# Designing a nanobody against a bacterial A/B barrel protein

The target is a bacterial stress-response A/B barrel domain-containing protein, or possibly one domain of it.

Target sequence: MNVFDRRLFVSAALATGTLAGGPALAAQSPPDRKTQEAAPVIHHVFFWLKNPGSPTDRDLLISGLRTLKAIDVVRQLHIGVPASTEKRDVVDNSYDVSELMIFDSVEDQGRYQTHPLHLAFVKQCGHLWEKVVVYDTLEV

The site is mostly helical, spanning target residues D59 to A70 and P116 to C125, with adjoining loops and a strand bearing L77. The binder is a 116-residue nanobody, numbered sequentially rather than by an antibody scheme.

Starting nanobody: EVQLVESGGGLVQAGGSLRLSCAASGSISRIDAMGWYRQAPGKQRVVVASIFLLGTTSYSNSVKGRFTISRDNAKNTVYLQMNSLKPEDTAVYYCWLVDRDFDLYWGQGTQVTVSS

The two are predicted to dock like this:
Amino acid sequence: MNVFDRRLFVSAALATGTLAGGPALAAQSPPDRKTQEAAPVIHHVFFWLKNPGSPTDRDLLISGLRTLKAIDVVRQLHIGVPASTEKRDVVDNSYDVSELMIFDSVEDQGRYQTHPLHLAFVKQCGHLWEKVVVYDTLEV
Amino acid sequence: EVQLVESGGGLVQAGGSLRLSCAASGSISRIDAMGWYRQAPGKQRVVVASIFLLGTTSYSNSVKGRFTISRDNAKNTVYLQMNSLKPEDTAVYYCWLVDRDFDLYWGQGTQVTVSS
């Protein structure tokens, strides 16, 4: 009896071999696992300065943040301050400077974290802030 | 608009030295940082060295102790002194500049080839 109805078999072979060499499928298939994990990452950072009333310290932090644009995996960089939107309990305007970055993937965000220019930014500017909060978000 | 012009690349034997220059010209606002990337054949572009507004420098581990970045603010020029060159340093070296207006500029690149 039978596994000969190993139609599963043929199906397994057919399924795997359906377009095993088929350029139609292969050409259209997502190329690799990295692509599946390549969903954009929104990296949103909020800084509280040690001297929150100091325009000098704020401007130095912003200048340091601008240098991060030279990091190749950073697709977008937006630097901001609290906006003058309507005051609401859910609006947290306690931070002094925000940094918003877009990466193509979690892997690229990881390469940013260890990038020499990012490490140099932290070394140069880390004395300016007392608190940093980071939200890393997968785009859906 | 800023233009970056690199010079000083070339062929050198292992253990030798080269000095790269990159001059910025045009409508230059305050420079927040300048630096160098390199791209070896078949590899991704990687950072080499950077110099920031207040003079702080940074180097990749592969060049630290052998390369020195410096700049001449009067000439808006950054330099990369490359000593003790190795074949692994063979690459196209690109100058870059970030100004206060959030603009990033790149040079065309200069070839450095280190032969054994």
């Amino acid at each position: 009896m039978n596994v000969f109805d190993r139609r599963l078999f043929v199906s397994a072979a057919l399924a795997t071999g359906t377009l095993a060499g088929g350029p139609a499928l292969a050409a259209q298939s997502p190329p690799d696992r990295k692509t599946q994990e390549a969903a954009p990452v929104i990296h949103h950072v909020f800084f509280w300065l040690k001297n929150p009333g100091s325009p000098t310290d704020r401007d130095l932090l912003i200048s340091g943040l601008r240098t991060l644009k030279a990091i190749d995996v950073v697709r977008q960089l937006h630097i901001g301050v609290p906006a003058s939107t309507e005051k609401r309990d859910v609006v947290d305007n306690s931070y002094d400077v925000s940094e918003l970055m877009i990466f193509d993937s979690v892997e690229d965000q990881g390469r940013y974290q260890t990038h020499p220019l990012h490490l140099a930014f932290v070394k140069q500017c880390g004395h300016l802030w007392e608190k940093v909060v980071v939200y890393d978000t997968l785009e859906v | 608009e800023v233009q970056l012009v690199e010079s000083g690349g070339g062929l050198v034997q292992a253990g030798g030295s080269l000095r790269l220059s990159c001059a910025a010209s045009g409508s230059i606002s305050r420079i927040d940082a300048m630096g160098w990337y390199r791209q070896a054949p078949g590899k991704q572009r990687v950072v080499v060295a950077s110099i920031f507004l207040l003079g702080t420098t940074s180097y990749s581990n592969s060049v630290k102790g052998r390369f020195t970045i410096s700049r001449d603010n009067a000439k808006n020029t950054v330099y990369l002194q490359m000593n003790s060159l190795k074949p692994e340093d063979t690459a196209v070296y690109y100058c870059w500049l970030v100004d206060r207006d959030f603009d990033l500029y790149w040079g065309q690149g200069t070839q450095v080839t280190v032969s054994s």

All structures and binding outcomes here are computed, not measured. Each trial mutates the baseline, the best design so far, and is compared with it.

## 1. F52M

Does F52M improve binding, or is it a liability?

Prediction: It improves binding greatly. In CDR2, F52 rests against target T67, A120 and Q124. Methionine keeps these contacts and reaches target F121, while binder L54 and T56 also gain contacts. A flexible, nonpolar chain probably fits between the helices better than a rigid ring. F52M joins the baseline.

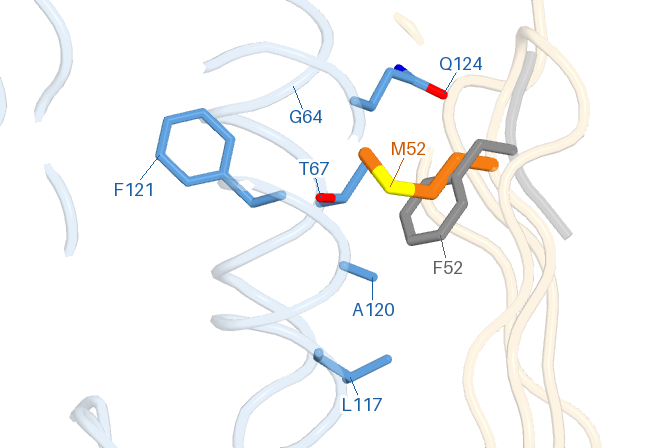
F52M near target T67, A120, F121 and Q124, with the old side chain gray, the new one orange and target residues blue. Throughout, dashed lines are the polar contacts of just the one model drawn; the text follows the consensus of the predictions, so the two can differ.

## 2. T56Y+T57E

How does T56Y+T57E alter recognition of the target?

Prediction: Recognition worsens sharply. Tyrosine keeps this CDR2 position against target A120, K123 and Q124 but loses threonine's hydrogen bond to Q124. E57 finds no stable partner, and binder S58 leaves target P116. The lost bond may matter, though neither mutation is isolated.

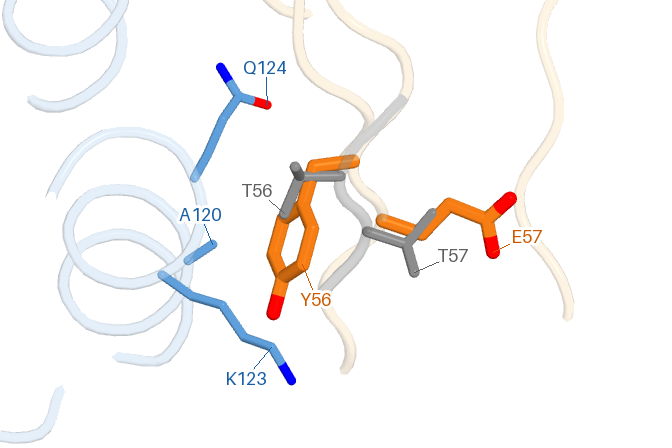
T56Y+T57E beside target A120, K123 and Q124.

## 3. D32T+R100W

Does the nanobody bind better with D32T+R100W?

Prediction: No, far worse, and no reliable pose emerges. In the baseline, CDR1's D32 hydrogen-bonds to target S63 and forms a salt bridge with target R66, which also bonds to the backbone of CDR3's R100. Threonine cannot form that bridge and tryptophan adds bulk, so either could be responsible.

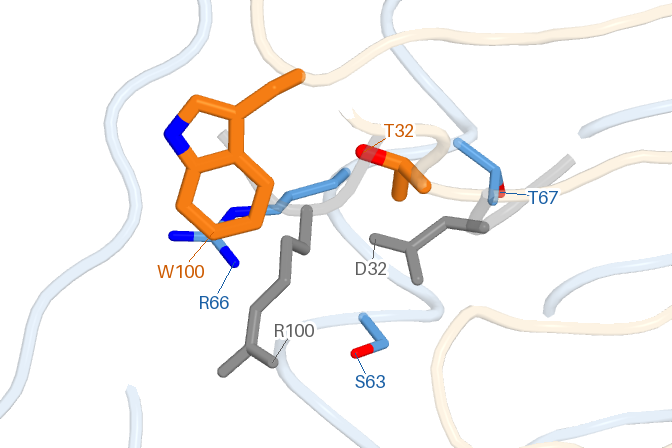
D32T+R100W near target S63, R66 and T67.

## 4. V98L+F102L

Would V98L+F102L tighten or loosen the grip?

Prediction: Loosen it greatly, leaving the binder's placement uncertain. In CDR3, V98 lies against target R66 and T67, while F102 covers target R66, K69, L77 and I79. Both replacements remain hydrophobic, which suggests a problem of shape.

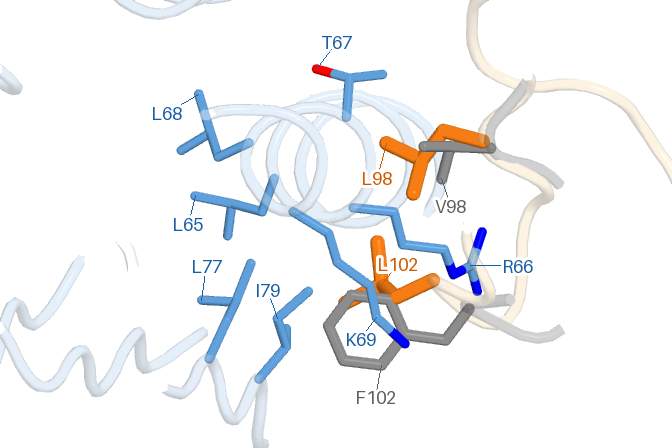
V98L+F102L laid onto the baseline pose, near target R66, T67, K69, L77 and I79.

## 5. S50Y+D99K

Is S50Y+D99K a help to binding or a liability?

Prediction: A serious liability, with no dependable docking. CDR2's S50 only grazes target L117, as CDR3's D99 does target R66. Tyrosine may lack room, and lysine may be repelled by the arginine.

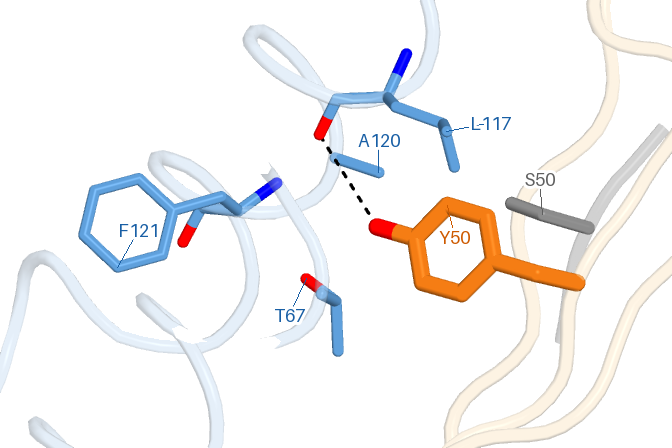
S50Y near target T67, L117, A120 and F121.

## 6. L53S+S58T

What does L53S+S58T do to recognition?

Prediction: Recognition becomes much worse, and the pose is unresolved. In the baseline CDR2, L53 brushes target S63 and Q124, and S58 meets target P116. These modest contacts do not explain so large a loss.

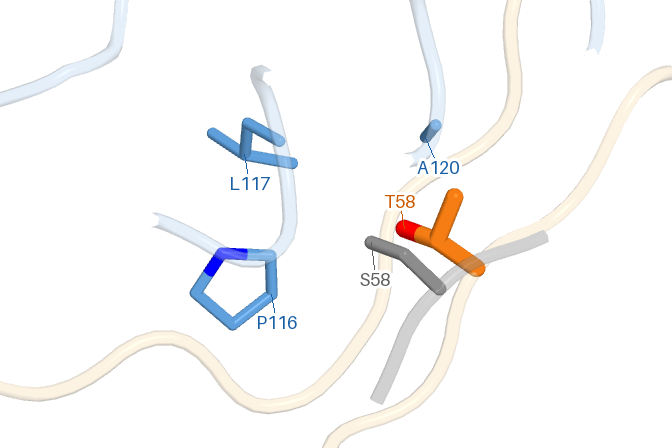
S58T near target P116, L117 and A120.

## 7. G55D+T56I

Does G55D+T56I make for better binding?

Prediction: Yes, better, and the pose shifts. In CDR2, G55 skims target Q124, whereas D55 has no lasting contact. I56 still leans on Q124 but gives up threonine's hydrogen bond and its contacts with target A120 and K123.

Elsewhere, binder D32 and A33 gain packing against target R66, and binder Y37 against target L117. M52 leaves target T67 and A120 and now lies by L60 and C125. The new seating may explain the gain, though neither mutation earns sole credit. Both join the baseline.

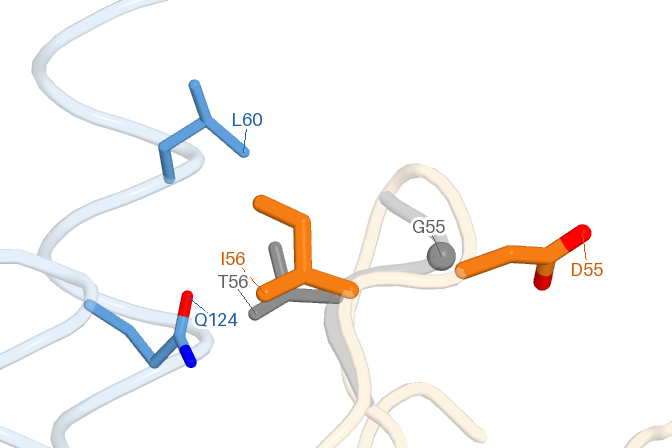
G55D+T56I near target L60 and Q124, with the old binder laid onto the new pose.

## 8. L54I+T57S

Would L54I+T57S firm up or relax the hold?

Prediction: Relax it considerably, with no convincing complex. In the baseline, L54 contacts target L60, and T57 has a backbone hydrogen bond with target Q124. Both CDR2 mutations are conservative, but altered branching may disturb the loop's shape.

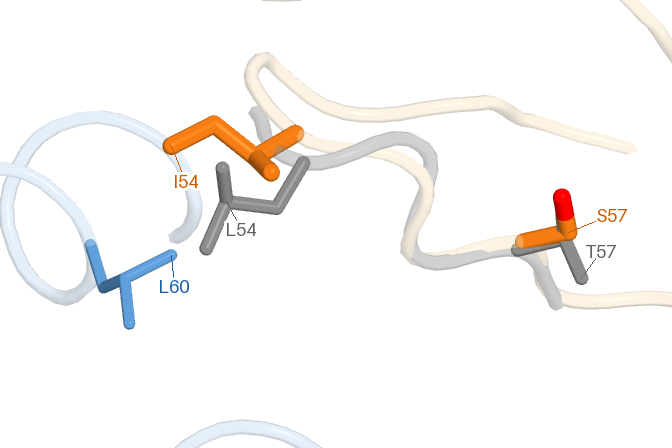
L54I+T57S laid onto the baseline pose, near target L60.

## 9. I56L

Does I56L improve binding or hinder it?

Prediction: It hinders binding severely. Leucine still touches target Q124, but binder M52 swaps target L60 and C125 for T67, and binder A33 loses target R66. Isoleucine's branch close to the backbone may help keep CDR2 seated.

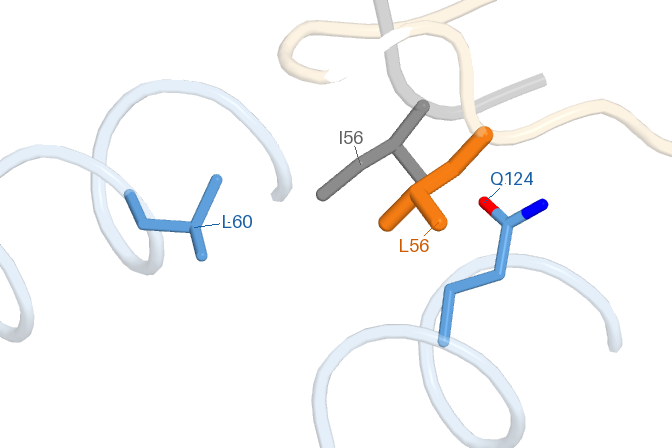
I56L beside target L60 and Q124.

## 10. I56S+R100Q

How does recognition change with I56S+R100Q?

Prediction: It deteriorates badly, and no trustworthy pose remains. Serine removes most of the side chain that I56 sets against target Q124. R100 bonds to target R66 through its backbone, which glutamine could also do. Position 56 is therefore a suspect, though unproven.

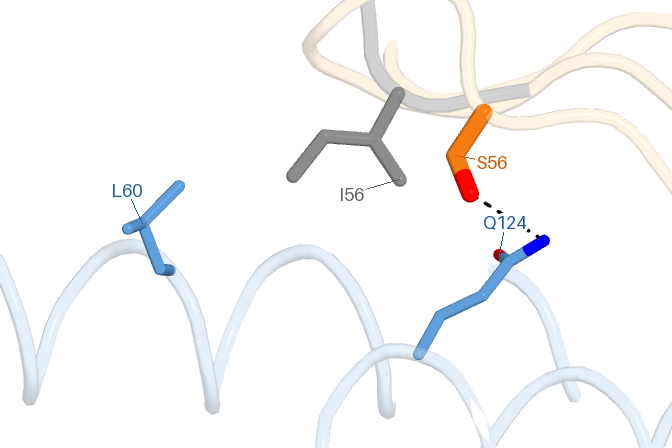
I56S beside target L60 and Q124.

## 11. L53F+T57Y

Is the target bound better with L53F+T57Y?

Prediction: No, much worse. Baseline L53 nestles against target D59, L60 and S63, with a backbone hydrogen bond to S63. Phenylalanine loses D59 and that bond while reaching target G64 and Q124. Y57 forfeits the backbone bond to Q124, and M52 again leaves target L60. The rings plausibly displace CDR2.

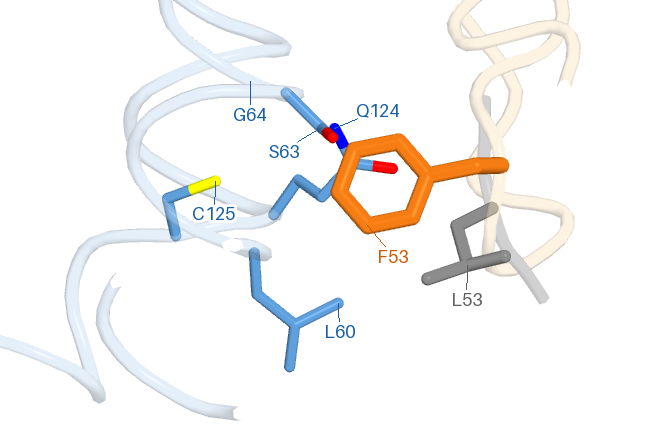
L53F near target L60, S63, G64 and Q124, with the old binder laid onto the new pose.

## 12. R100E+F102A

Would R100E+F102A strengthen or weaken the grip?

Prediction: Weaken it greatly. Both CDR3 positions keep their backbone hydrogen bonds, to target R66 and K69 respectively. Alanine gives up the ring's packing against target I62, R66, L77 and I79, and binder D99 loses its backbone bond to R66. This trial cannot separate the charge reversal from the loss of the ring.

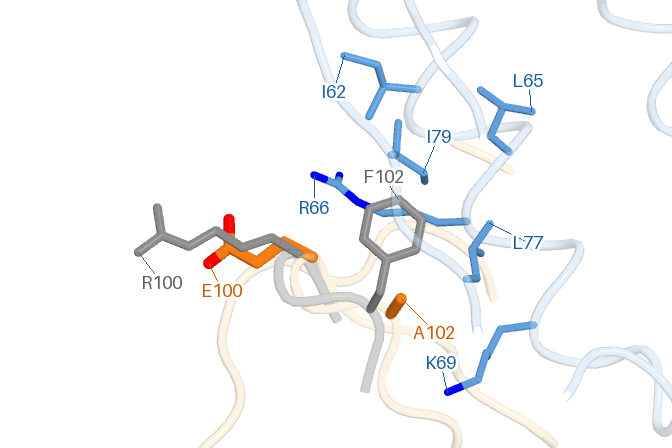
R100E+F102A near target I62, R66, K69, L77 and I79.

## 13. L53T+I56L

Is L53T+I56L an asset or a liability for binding?

Prediction: A major liability, with the binding position left unclear. Threonine offers less nonpolar surface to target D59, L60 and S63. However, I56L, beside target Q124, already fares badly alone, so the cost of L53T is unknown.

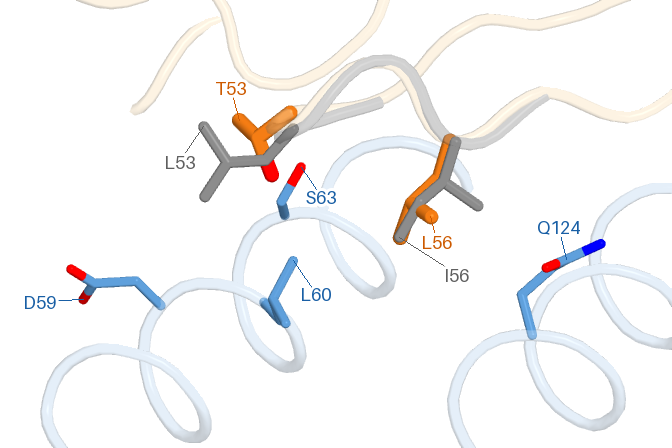
L53T+I56L laid onto the baseline pose, near target D59, L60, S63 and Q124.

## 14. I31G

How does I31G affect recognition?

Prediction: Recognition is essentially unchanged. CDR1's I31 has no consistent target contact. Glycine gains a backbone hydrogen bond to target R66, but binder D32 loses packing against target S63 and R66. The effects seem to cancel, and the baseline stays as it is.

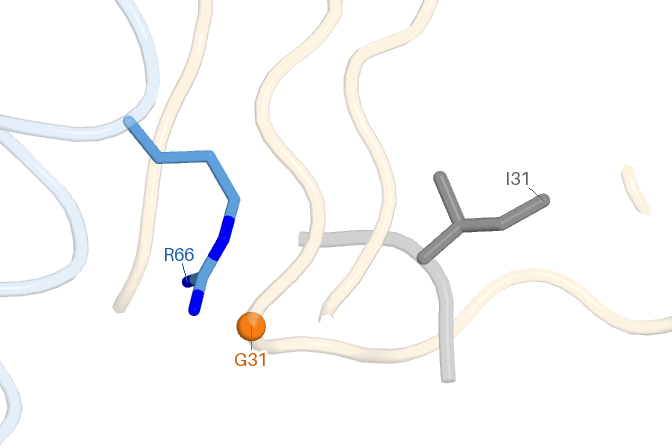
I31G beside target R66, with the old binder laid onto the new pose.

## 15. L53N

Does the nanobody bind better with L53N?

Prediction: No, far worse, and the model cannot place it reliably. Asparagine is close to leucine in size but polar. Position 53 probably needs a nonpolar surface against target L60, alongside D59 and S63.

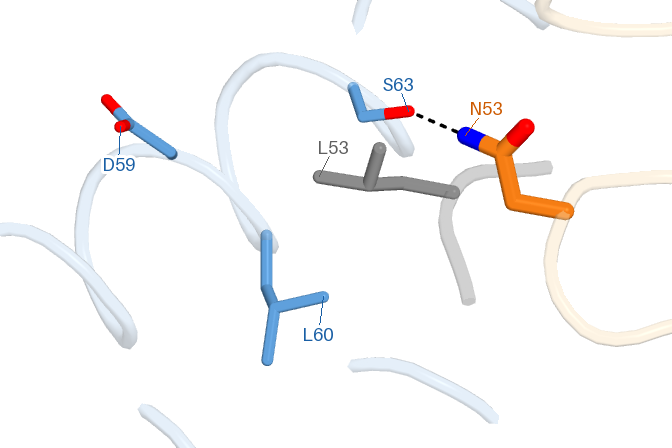
L53N near target D59, L60 and S63.

## 16. V98H

Would V98H tighten or loosen the hold?

Prediction: Loosen it drastically, with no settled pose. V98 tucks against target R66 and K69. A larger, polar ring probably suits this close approach less well than compact valine.

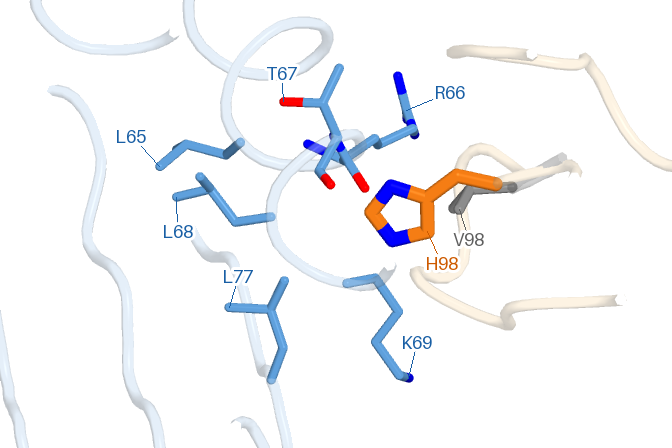
V98H laid onto the baseline pose, near target R66, T67 and K69.

## 17. I31G+F102A

Does I31G+F102A improve binding, or is it a liability?

Prediction: It improves binding. Unlike I31, G31 makes backbone hydrogen bonds to target S63 and R66. A102 sheds the ring's contacts with target I62, R66 and I79 but retains L77 and the backbone bond to K69. Binder D32 loses its packing and its salt bridge with R66.

Since I31G alone is neutral, F102A appears to help in its company, perhaps by letting the loops settle around target R66. This also casts suspicion on R100E in trial 12, though F102A is never tried alone. Both mutations join the baseline.

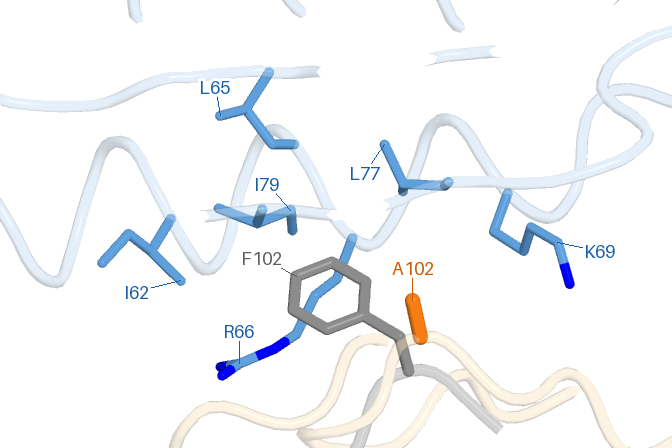
F102A near target I62, R66, K69, L77 and I79.

## What does this target want from a binder?

The best design is I31G+F52M+G55D+T56I+F102A. It is predicted to bind far better than the starting nanobody, with a confidently modelled interface.

Final nanobody: EVQLVESGGGLVQAGGSLRLSCAASGSISRGDAMGWYRQAPGKQRVVVASIMLLDITSYSNSVKGRFTISRDNAKNTVYLQMNSLKPEDTAVYYCWLVDRDADLYWGQGTQVTVSS

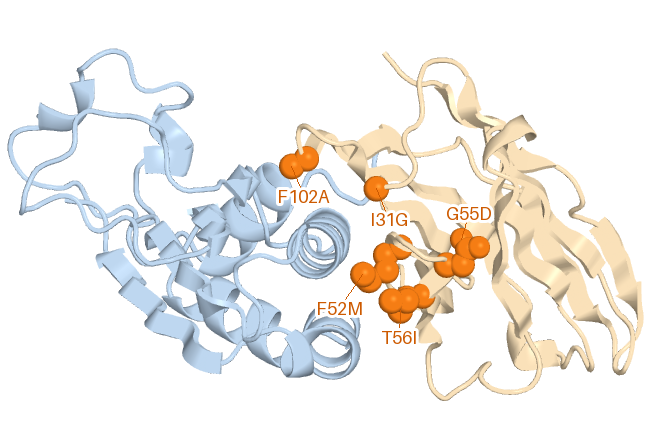
The final complex, with the target pale blue, the binder pale orange and mutated side chains as orange spheres.

The predictions favor nonpolar CDR2 side chains of particular shapes: flexible M52 against target L60, S63, G64 and C125, leucines at 53 and 54 against target L60, and isoleucine at 56 against target Q124.

They also favor backbone hydrogen bonds, from binder G31 to target S63 and R66, L53 to S63, T57 to Q124, and A102 to K69. Small residues at 31 and 102 work together, and the D32 salt bridge proves dispensable in that setting.

Compact binder V98 suits target R66 and K69. Binder Y37, V47, W96 and L104, never mutated here, supply aromatic and aliphatic packing around target A70 and L117.

The clearest things to avoid are asparagine at 53, leucine at 56 and histidine at 98. Replacing R100 or adding aromatic rings to CDR2 also fares badly in the predictions, although that evidence comes only from paired mutations.